The starting design was a 93-residue helical minibinder that lay across the strands and neighbouring loops of an RNase H type-1 domain-containing protein from Pseudomonadota. Every structure and binding outcome described here was computed rather than measured.

Target sequence: MTEAPTRNIYVAIWGICQGNPGPGAYTATIQNIDTGAEKRLQGRAGSTTANRMELTAAIEGLNFLRPGAVVTVIANSEYVAKGMNEWLPGWKAKGWRTASKKPVQNADLWGKLDAAAGKHESVRWVVGERTR

Starting binder sequence: NKLIKEAKKVLKRAKKAKKKTKKLVKKNGGKTSEEADKEVKKLRNELGDLQYLYNEIKRKYGGDKEAQKFLSKVQKHIFKFIDFLTEYDKLKQ

Structure prediction before any mutation:
Amino acid sequence: MTEAPTRNIYVAIWGICQGNPGPGAYTATIQNIDTGAEKRLQGRAGSTTANRMELTAAIEGLNFLRPGAVVTVIANSEYVAKGMNEWLPGWKAKGWRTASKKPVQNADLWGKLDAAAGKHESVRWVVGERTR
Amino acid sequence: NKLIKEAKKVLKRAKKAKKKTKKLVKKNGGKTSEEADKEVKKLRNELGDLQYLYNEIKRKYGGDKEAQKFLSKVQKHIFKFIDFLTEYDKLKQ
Repeated sequence: MTEAPTRNIYVAIWGICQGNPGPGAYTATIQNIDTGAEKRLQGRAGSTTANRMELTAAIEGLNFLRPGAVVTVIANSEYVAKGMNEWLPGWKAKGWRTASKKPVQNADLWGKLDAAAGKHESVRWVVGERTR
Repeated sequence: NKLIKEAKKVLKRAKKAKKKTKKLVKKNGGKTSEEADKEVKKLRNELGDLQYLYNEIKRKYGGDKEAQKFLSKVQKHIFKFIDFLTEYDKLKQ
């Protein structure tokens, strides 16, 4: 069975939270540049953080896609991009603990994000603004 | 403040699109329609613009107490728009 590869996929993530912790929301906008198709996902949480909402947006966006896609994830903050580009390998090597032997914050969601990204051919993480 | 003025305009348009969507759904027996879908698309576009302006105002004026108050108000509206869109998406299923 031959299916068109999902090669030019962009996932724009956005998360906010009132307080730390507090009520929060996320959006994930998925665009296939080759076909022009667009899907917008959103959700809420009652007691969360902005960082957790950004992670959730990335997880939900990547899990919406069929496996094997080539994806660029655009985050409007550095947290998710730095985590995936710079911090994740060290965290996995050290059993998800910081240098002070405390658990990595949001390790539960980082693990889910790593798994979601691993379903795809490649996922590139960039910081940028995405409107529409 | 120019960015805040623009955000207020976007917020007003988003509220109008939400209100019109609610009226269209009510008129169609609680079901979606092509007319309601068009208004939801407008709401989603305005929400995207509002998200952008929220970030820019926070980046440029995040230390200003008046801007902080405005951003808090916008954030509460964003939550309401997201709740509304979530419920609308359930109707589409």

On binder helix 2, Q51, Y54 and N55 gathered around target W14, R44 reached target R40 and Q42, and N45 and Y52 met the target's C-terminal tail. On helix 3, Q75 and I78 touched target I16, F79 covered a patch around target G24 and A25, and D83 formed a salt bridge with the target's own R44. Binder T86 and D89 hydrogen-bonded to target Q42. Each trial added binder mutations to the baseline, the best design up to that point.

Trial 1 tested N55S/D89N, which was classified by prediction as affinity-reducing and dropped. Serine kept the hydrogen bond from position 55 to target W14 and added one to target N76. However, N89 only grazed target Q42, and binder R44 also lost its bond to that residue. The losses at Q42 may have outweighed the gain.

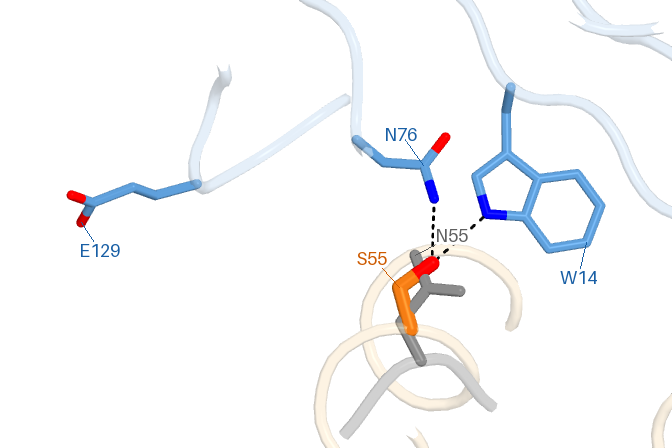
N55S beside target W14, N76 and E129, with the old side chain gray, the new one orange and target residues blue. Only one of the repeated predictions is pictured each time, with dashes for its possible hydrogen bonds; the text follows the consensus of the predictions, so the two can differ.

In trial 2, Y54F/F79A was expected to lower affinity sharply and was not kept. Binder Y54 had rested against target W14, and F79 against target I16, Q18, P23, G24, A25 and R44. The variant could not be placed reliably, so its contacts were unknown. Losing a whole ring at 79 plausibly cost more than losing a hydroxyl at 54.

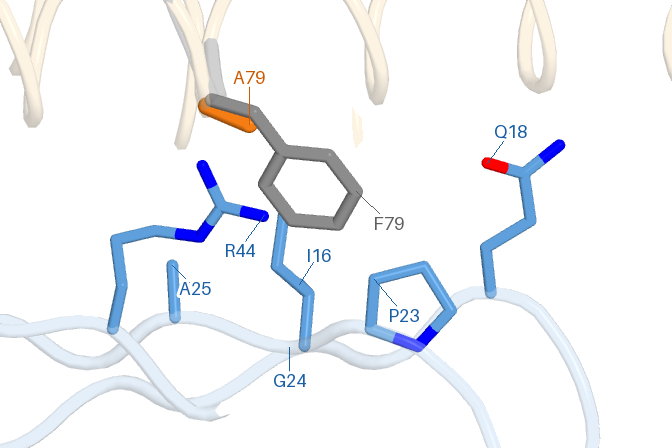
F79A laid onto the earlier design's pose, with target I16, Q18, P23, G24, A25 and R44.

For trial 3, our model suggested that R44Q/Q51M left recognition of the target about the same, and the baseline stood. Binder Q44 hydrogen-bonded to target T29 and R40 but not Q42. M51 exchanged a hydrogen bond to target T27 for broader packing over target W14, G15, I16, Y26 and T27. The binder shifted, and gains on helix 2 appeared to offset losses on helix 3.

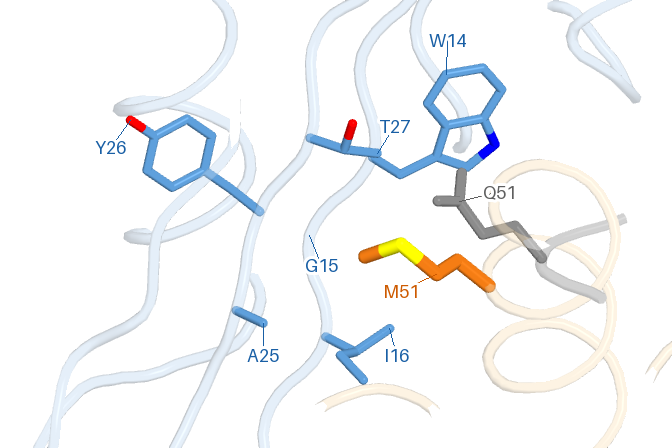
Q51M among target W14, G15, I16, A25, Y26 and T27.

The predicted effect of N45D/G48E in trial 4 was stronger binding, and this variant became the baseline. Where N45 had hydrogen-bonded to target R132, D45 formed salt bridges with target R40 and R132. E48, replacing a glycine with no stable contact, paired with target R40 and hydrogen-bonded to target T29. Binder D49 also gained a bridge to R132. Acidic side chains seemed to suit this arginine-rich edge, despite the nearby target E38.

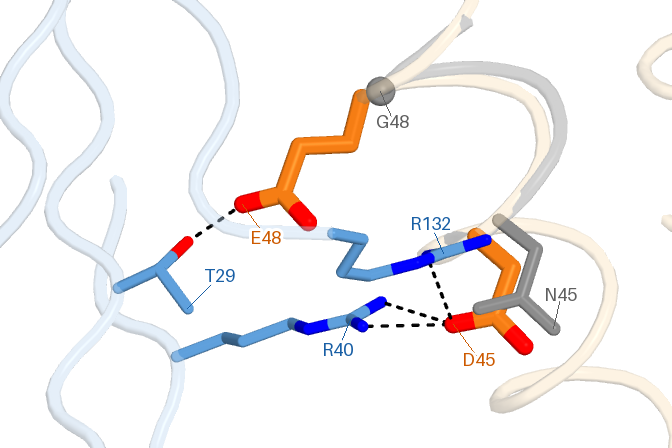
G48E and N45D with target T29, R40 and R132.

Trial 5, R44F/I78M/F79W, was computed to be strongly affinity-reducing and was discarded. Binder R44 had bonded to target R40 and Q42, I78 had touched target W14, and F79 had covered the patch at target A25. No dependable complex emerged. The new side chains may have fitted poorly, but no contacts were available to show which.

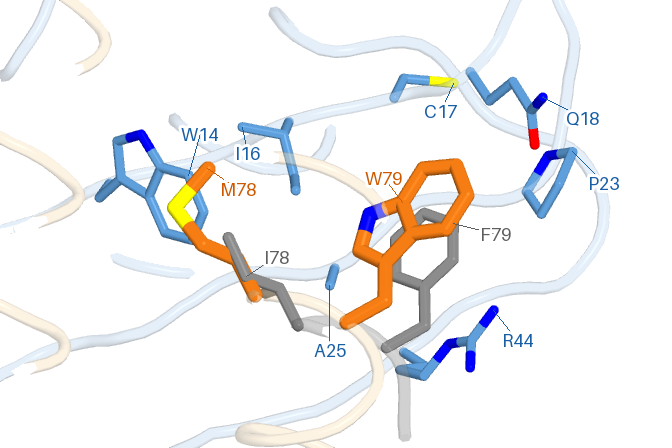
F79W and I78M near target W14, I16, Q18, P23, A25 and R44.

K41E/F79A, in trial 6, was expected to weaken affinity greatly and was set aside. E41 turned a like-charge approach to target R40 into a salt bridge, ordinarily a favorable exchange. A79, however, scarcely reached target R44 and gave up the rest of the ring's packing, a loss the new charge pair apparently could not repay.

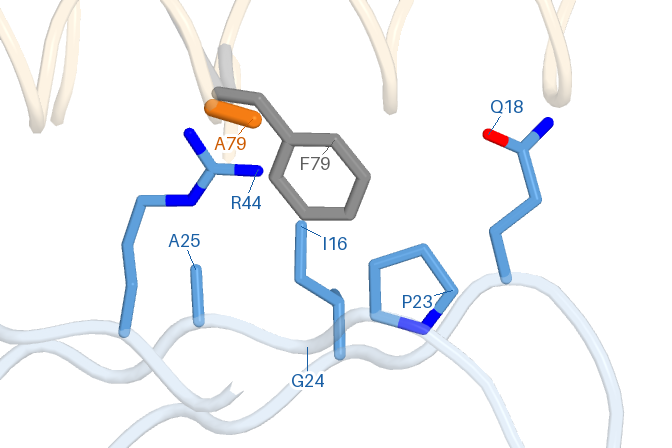
F79A facing target I16, Q18, P23, G24, A25 and R44.

In trial 7, the model indicated that N55S/I82V enhanced recognition, and both mutations were carried forward. S55 again bonded to target W14 and N76. The smaller V82 left target T27 but added target A25 and G43, while binder T86 regained a hydrogen bond to target Q42. Because N55S had fared differently in trial 1, its value may have depended on context, or valine may have supplied the gain.

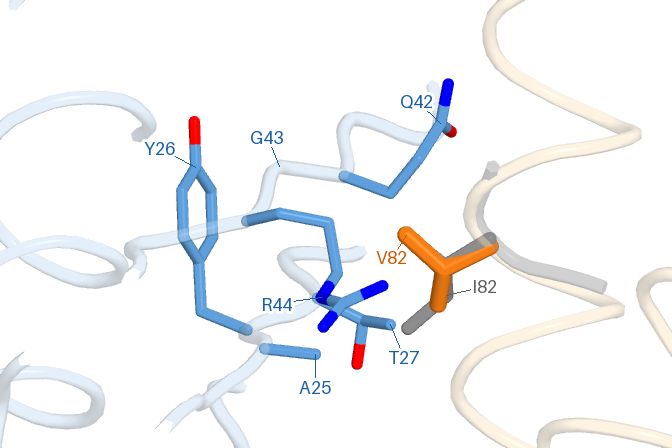
I82V with target A25, T27, Q42, G43 and R44.

The modelled effect of R44D/D49W/L85S in trial 8 was much weaker binding, so the baseline held. Binder D44 still touched target R40 but lacked the arginine's hydrogen bonds. W49 lay along the target's tail in place of salt bridges to R130 and R132, and S85 traded packing on target Q42 for a hydrogen bond. Binder D45 also lost its bridge to target R40, suggesting broad damage to the polar network.

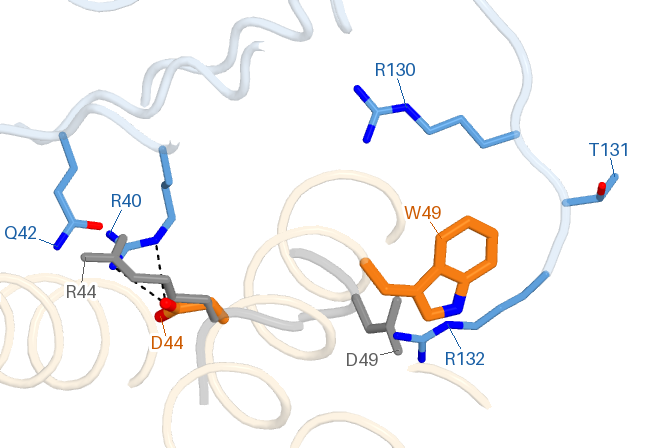
D49W and R44D with target R40, Q42, R130, T131 and R132.

Trial 9 combined D49A/Y52L/F79A, a variant predicted to be strongly affinity-reducing and not retained. A49 gave up the bridges to target R130 and R132, whereas L52 still leaned on R130 as tyrosine had. A79 once more left the patch at target G24 and A25 uncovered. Either alanine could have contributed.

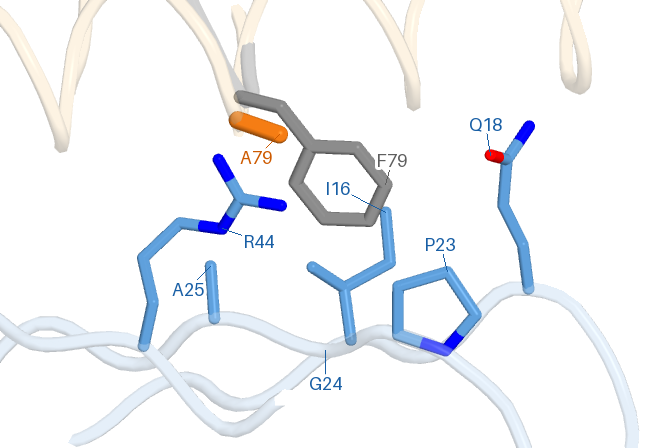
F79A opposite target I16, Q18, P23, G24, A25 and R44.

In trial 10, E48G/S55N/I78L was expected to lower affinity substantially and was rejected. Glycine removed the links to target T29 and R40. N55 contacted target N76 but no longer bonded to target W14, and L78 moved from W14 to target I16. Binder Q51 and Y54 also lost interactions with W14, so loosening around the tryptophan probably compounded the missing salt bridge.

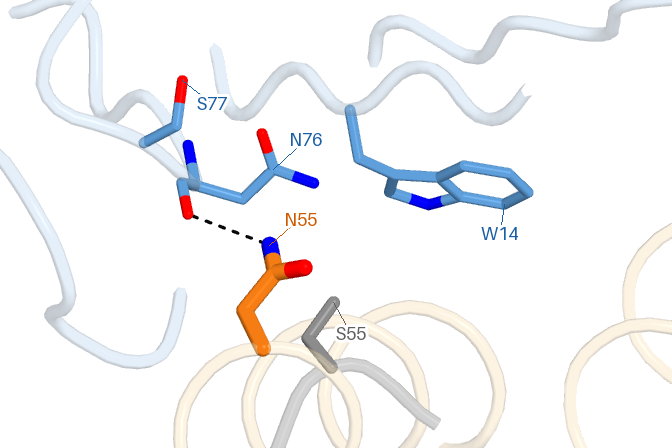
S55N beside target W14, N76 and S77.

Our model suggested that Q51W/D89H, in trial 11, severely hindered recognition, and it was not adopted. Q51 had packed against and hydrogen-bonded to target W14 and T27, and D89 had bonded to target Q42. The variant had no trustworthy placement. Since flexible methionine had been accommodated at 51 in trial 3, a rigid indole may have been too bulky, although H89 could not be excluded.

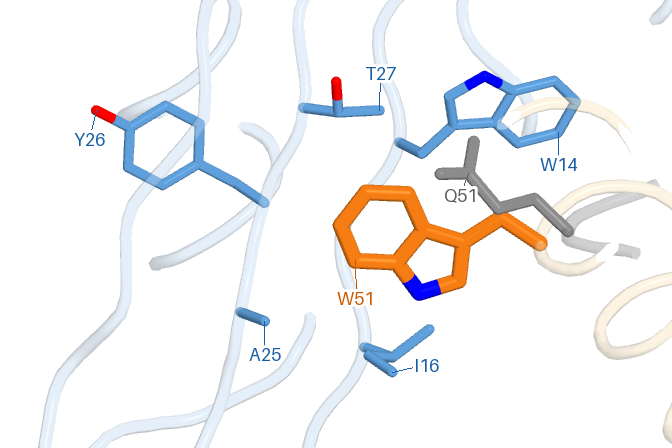
Q51W among target W14, I16, A25, Y26 and T27.

In trial 12, the predicted result of K41Q/F79W was far weaker binding, leaving the baseline unchanged. Position 41 only brushed target R40 before and after. W79 remained on the phenylalanine's patch, losing target Q18 and adding target I16 and P23, while binder L85 came away from target Q42. These modest changes did not explain the size of the decline.

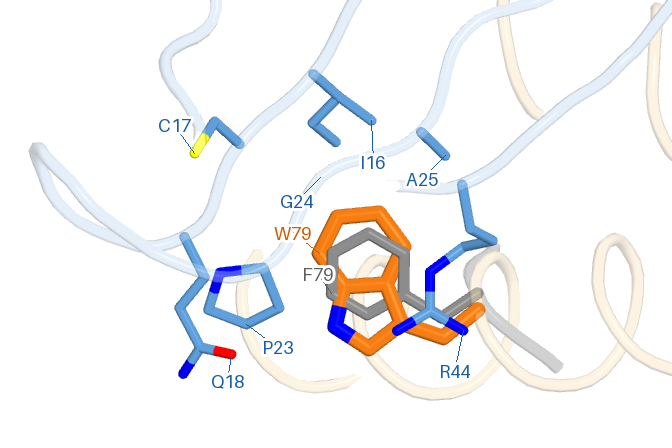
F79W against target I16, Q18, P23, G24, A25 and R44.

Trial 13 tested I78V/D83E, whose computed classification was strongly affinity-reducing; it too was dropped. V78 still touched target W14, and E83 preserved the salt bridge to target R44. Elsewhere, binder Q51 lost its hydrogen bonds to target W14 and T27 and bonded to the backbone of target I13 instead. Small changes in side-chain length on helix 3 may thus have disturbed helix 2.

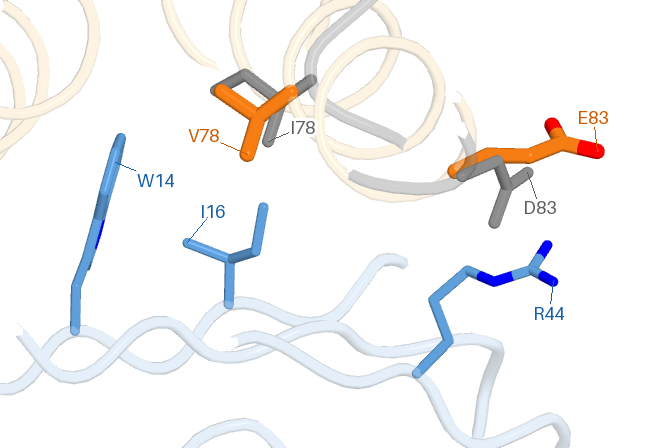
I78V and D83E with target W14, I16 and R44.

E48G/Q75K/D83T in trial 14 was expected to reduce affinity markedly and was not kept. K75 retained the glutamine's contacts with target I16 and C17, though not Q18. G48 lost its bond to target T29 and its bridge to target R40, and T83 touched target R44 without pairing with its charge. Removing acids from both helices was a plausible cause.

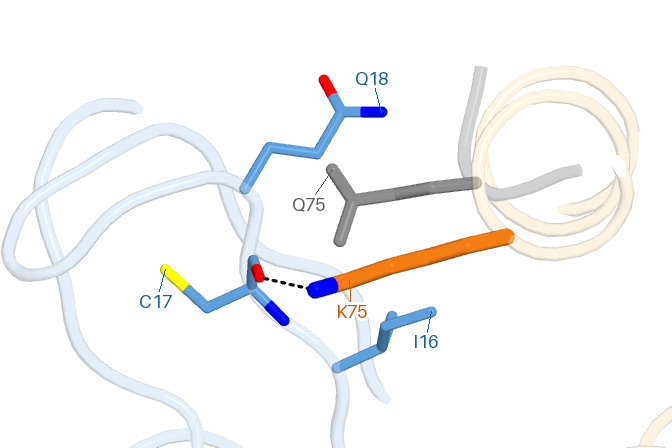
Q75K beside target I16, C17 and Q18.

For trial 15, the model suggested that D45E/Y52F/L85I greatly impaired recognition, and the baseline remained. E45 kept the aspartate's charge but lost its salt bridge to target R40. F52 lay against target E129 rather than R130, and I85 hardly met target Q42, where leucine had packed. Side-chain geometry appeared to matter even when chemical class was conserved.

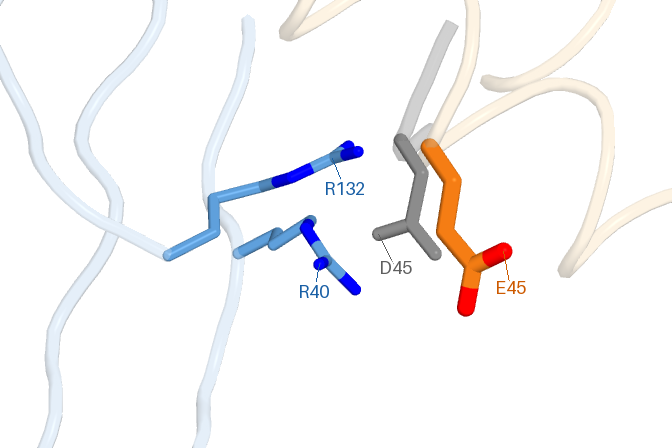
D45E with target R40 and R132.

The computed effect of G62P/S72N/Q75A in trial 16 was tighter binding, and all three mutations entered the baseline. N72 made a backbone hydrogen bond with target Q18, where serine had made no lasting contact. A75 still touched Q18 but gave up target I16 and the bond to target C17. P62, like the glycine, stayed clear of the target and may have stiffened the binder's loop. With several interactions lost, contacts alone did not account for the gain.

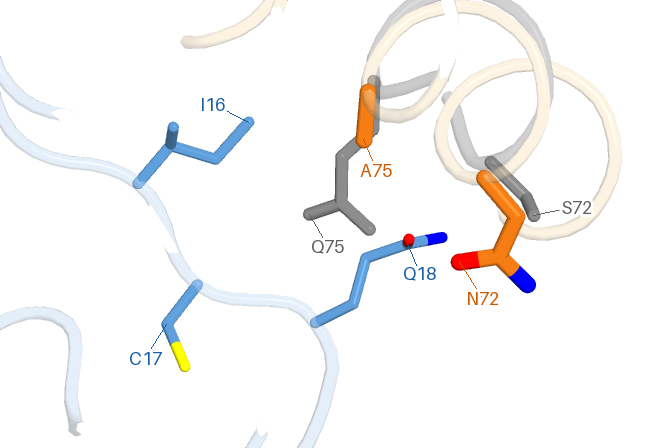
Q75A and S72N near target I16, C17 and Q18.

Trial 17, D45E/F79L/D83E, was predicted to be affinity-reducing and was discarded. E45 again failed to bridge to target R40, while E83 kept the bridge to target R44. L79 lost contact with that arginine but held target Q18, P23, G24 and A25, which may explain why the decline was milder than in variants carrying F79A.

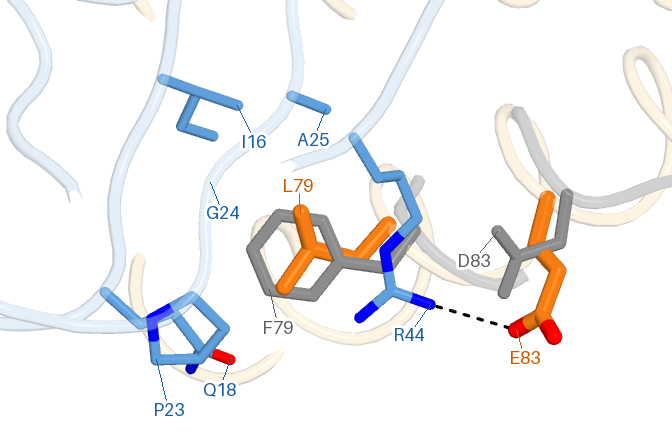
F79L and D83E with target Q18, P23, G24, A25 and R44.

The best design overall came from trial 16 and carried N45D/G48E/N55S/G62P/S72N/Q75A/I82V. It was predicted to bind far better than the starting design, with a confidently modelled interface.

Final binder sequence: NKLIKEAKKVLKRAKKAKKKTKKLVKKNGGKTSEEADKEVKKLRDELEDLQYLYSEIKRKYPGDKEAQKFLNKVAKHIFKFVDFLTEYDKLKQ

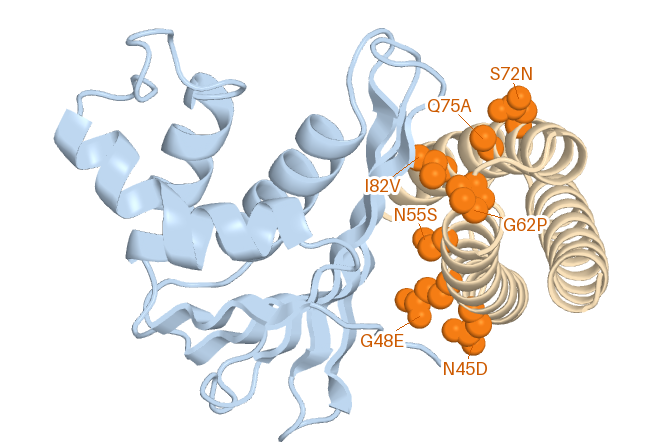
The whole final complex, with the target pale blue, the binder pale orange and side chains that differ from the start as orange spheres.

No mutation was tested alone, so preferences at single positions remain inferences. On helix 2, the predictions favored acids facing the target's arginines: D45 and E48 toward R40, and D49 toward R132. Around target W14, they favored packing by binder Q51, Y54 and I78, with a small hydrogen-bonding serine at 55. On helix 3, they favored phenylalanine at 79 over target P23, G24 and A25, a compact valine at 82, and aspartate at 83 against target R44. Binder N72 and A75 suited target Q18 when accompanied by P62, while binder R44, T86 and D89 supplied hydrogen bonds to target Q42 and L85 packed against it.

The predictions disfavored every variant that replaced F79, whether with alanine, leucine or tryptophan. They also went against variants that removed the acids at 48, 49 or 83, lengthened aspartate to glutamate at 45 or 83, replaced D89, or placed a bulky tryptophan at 51.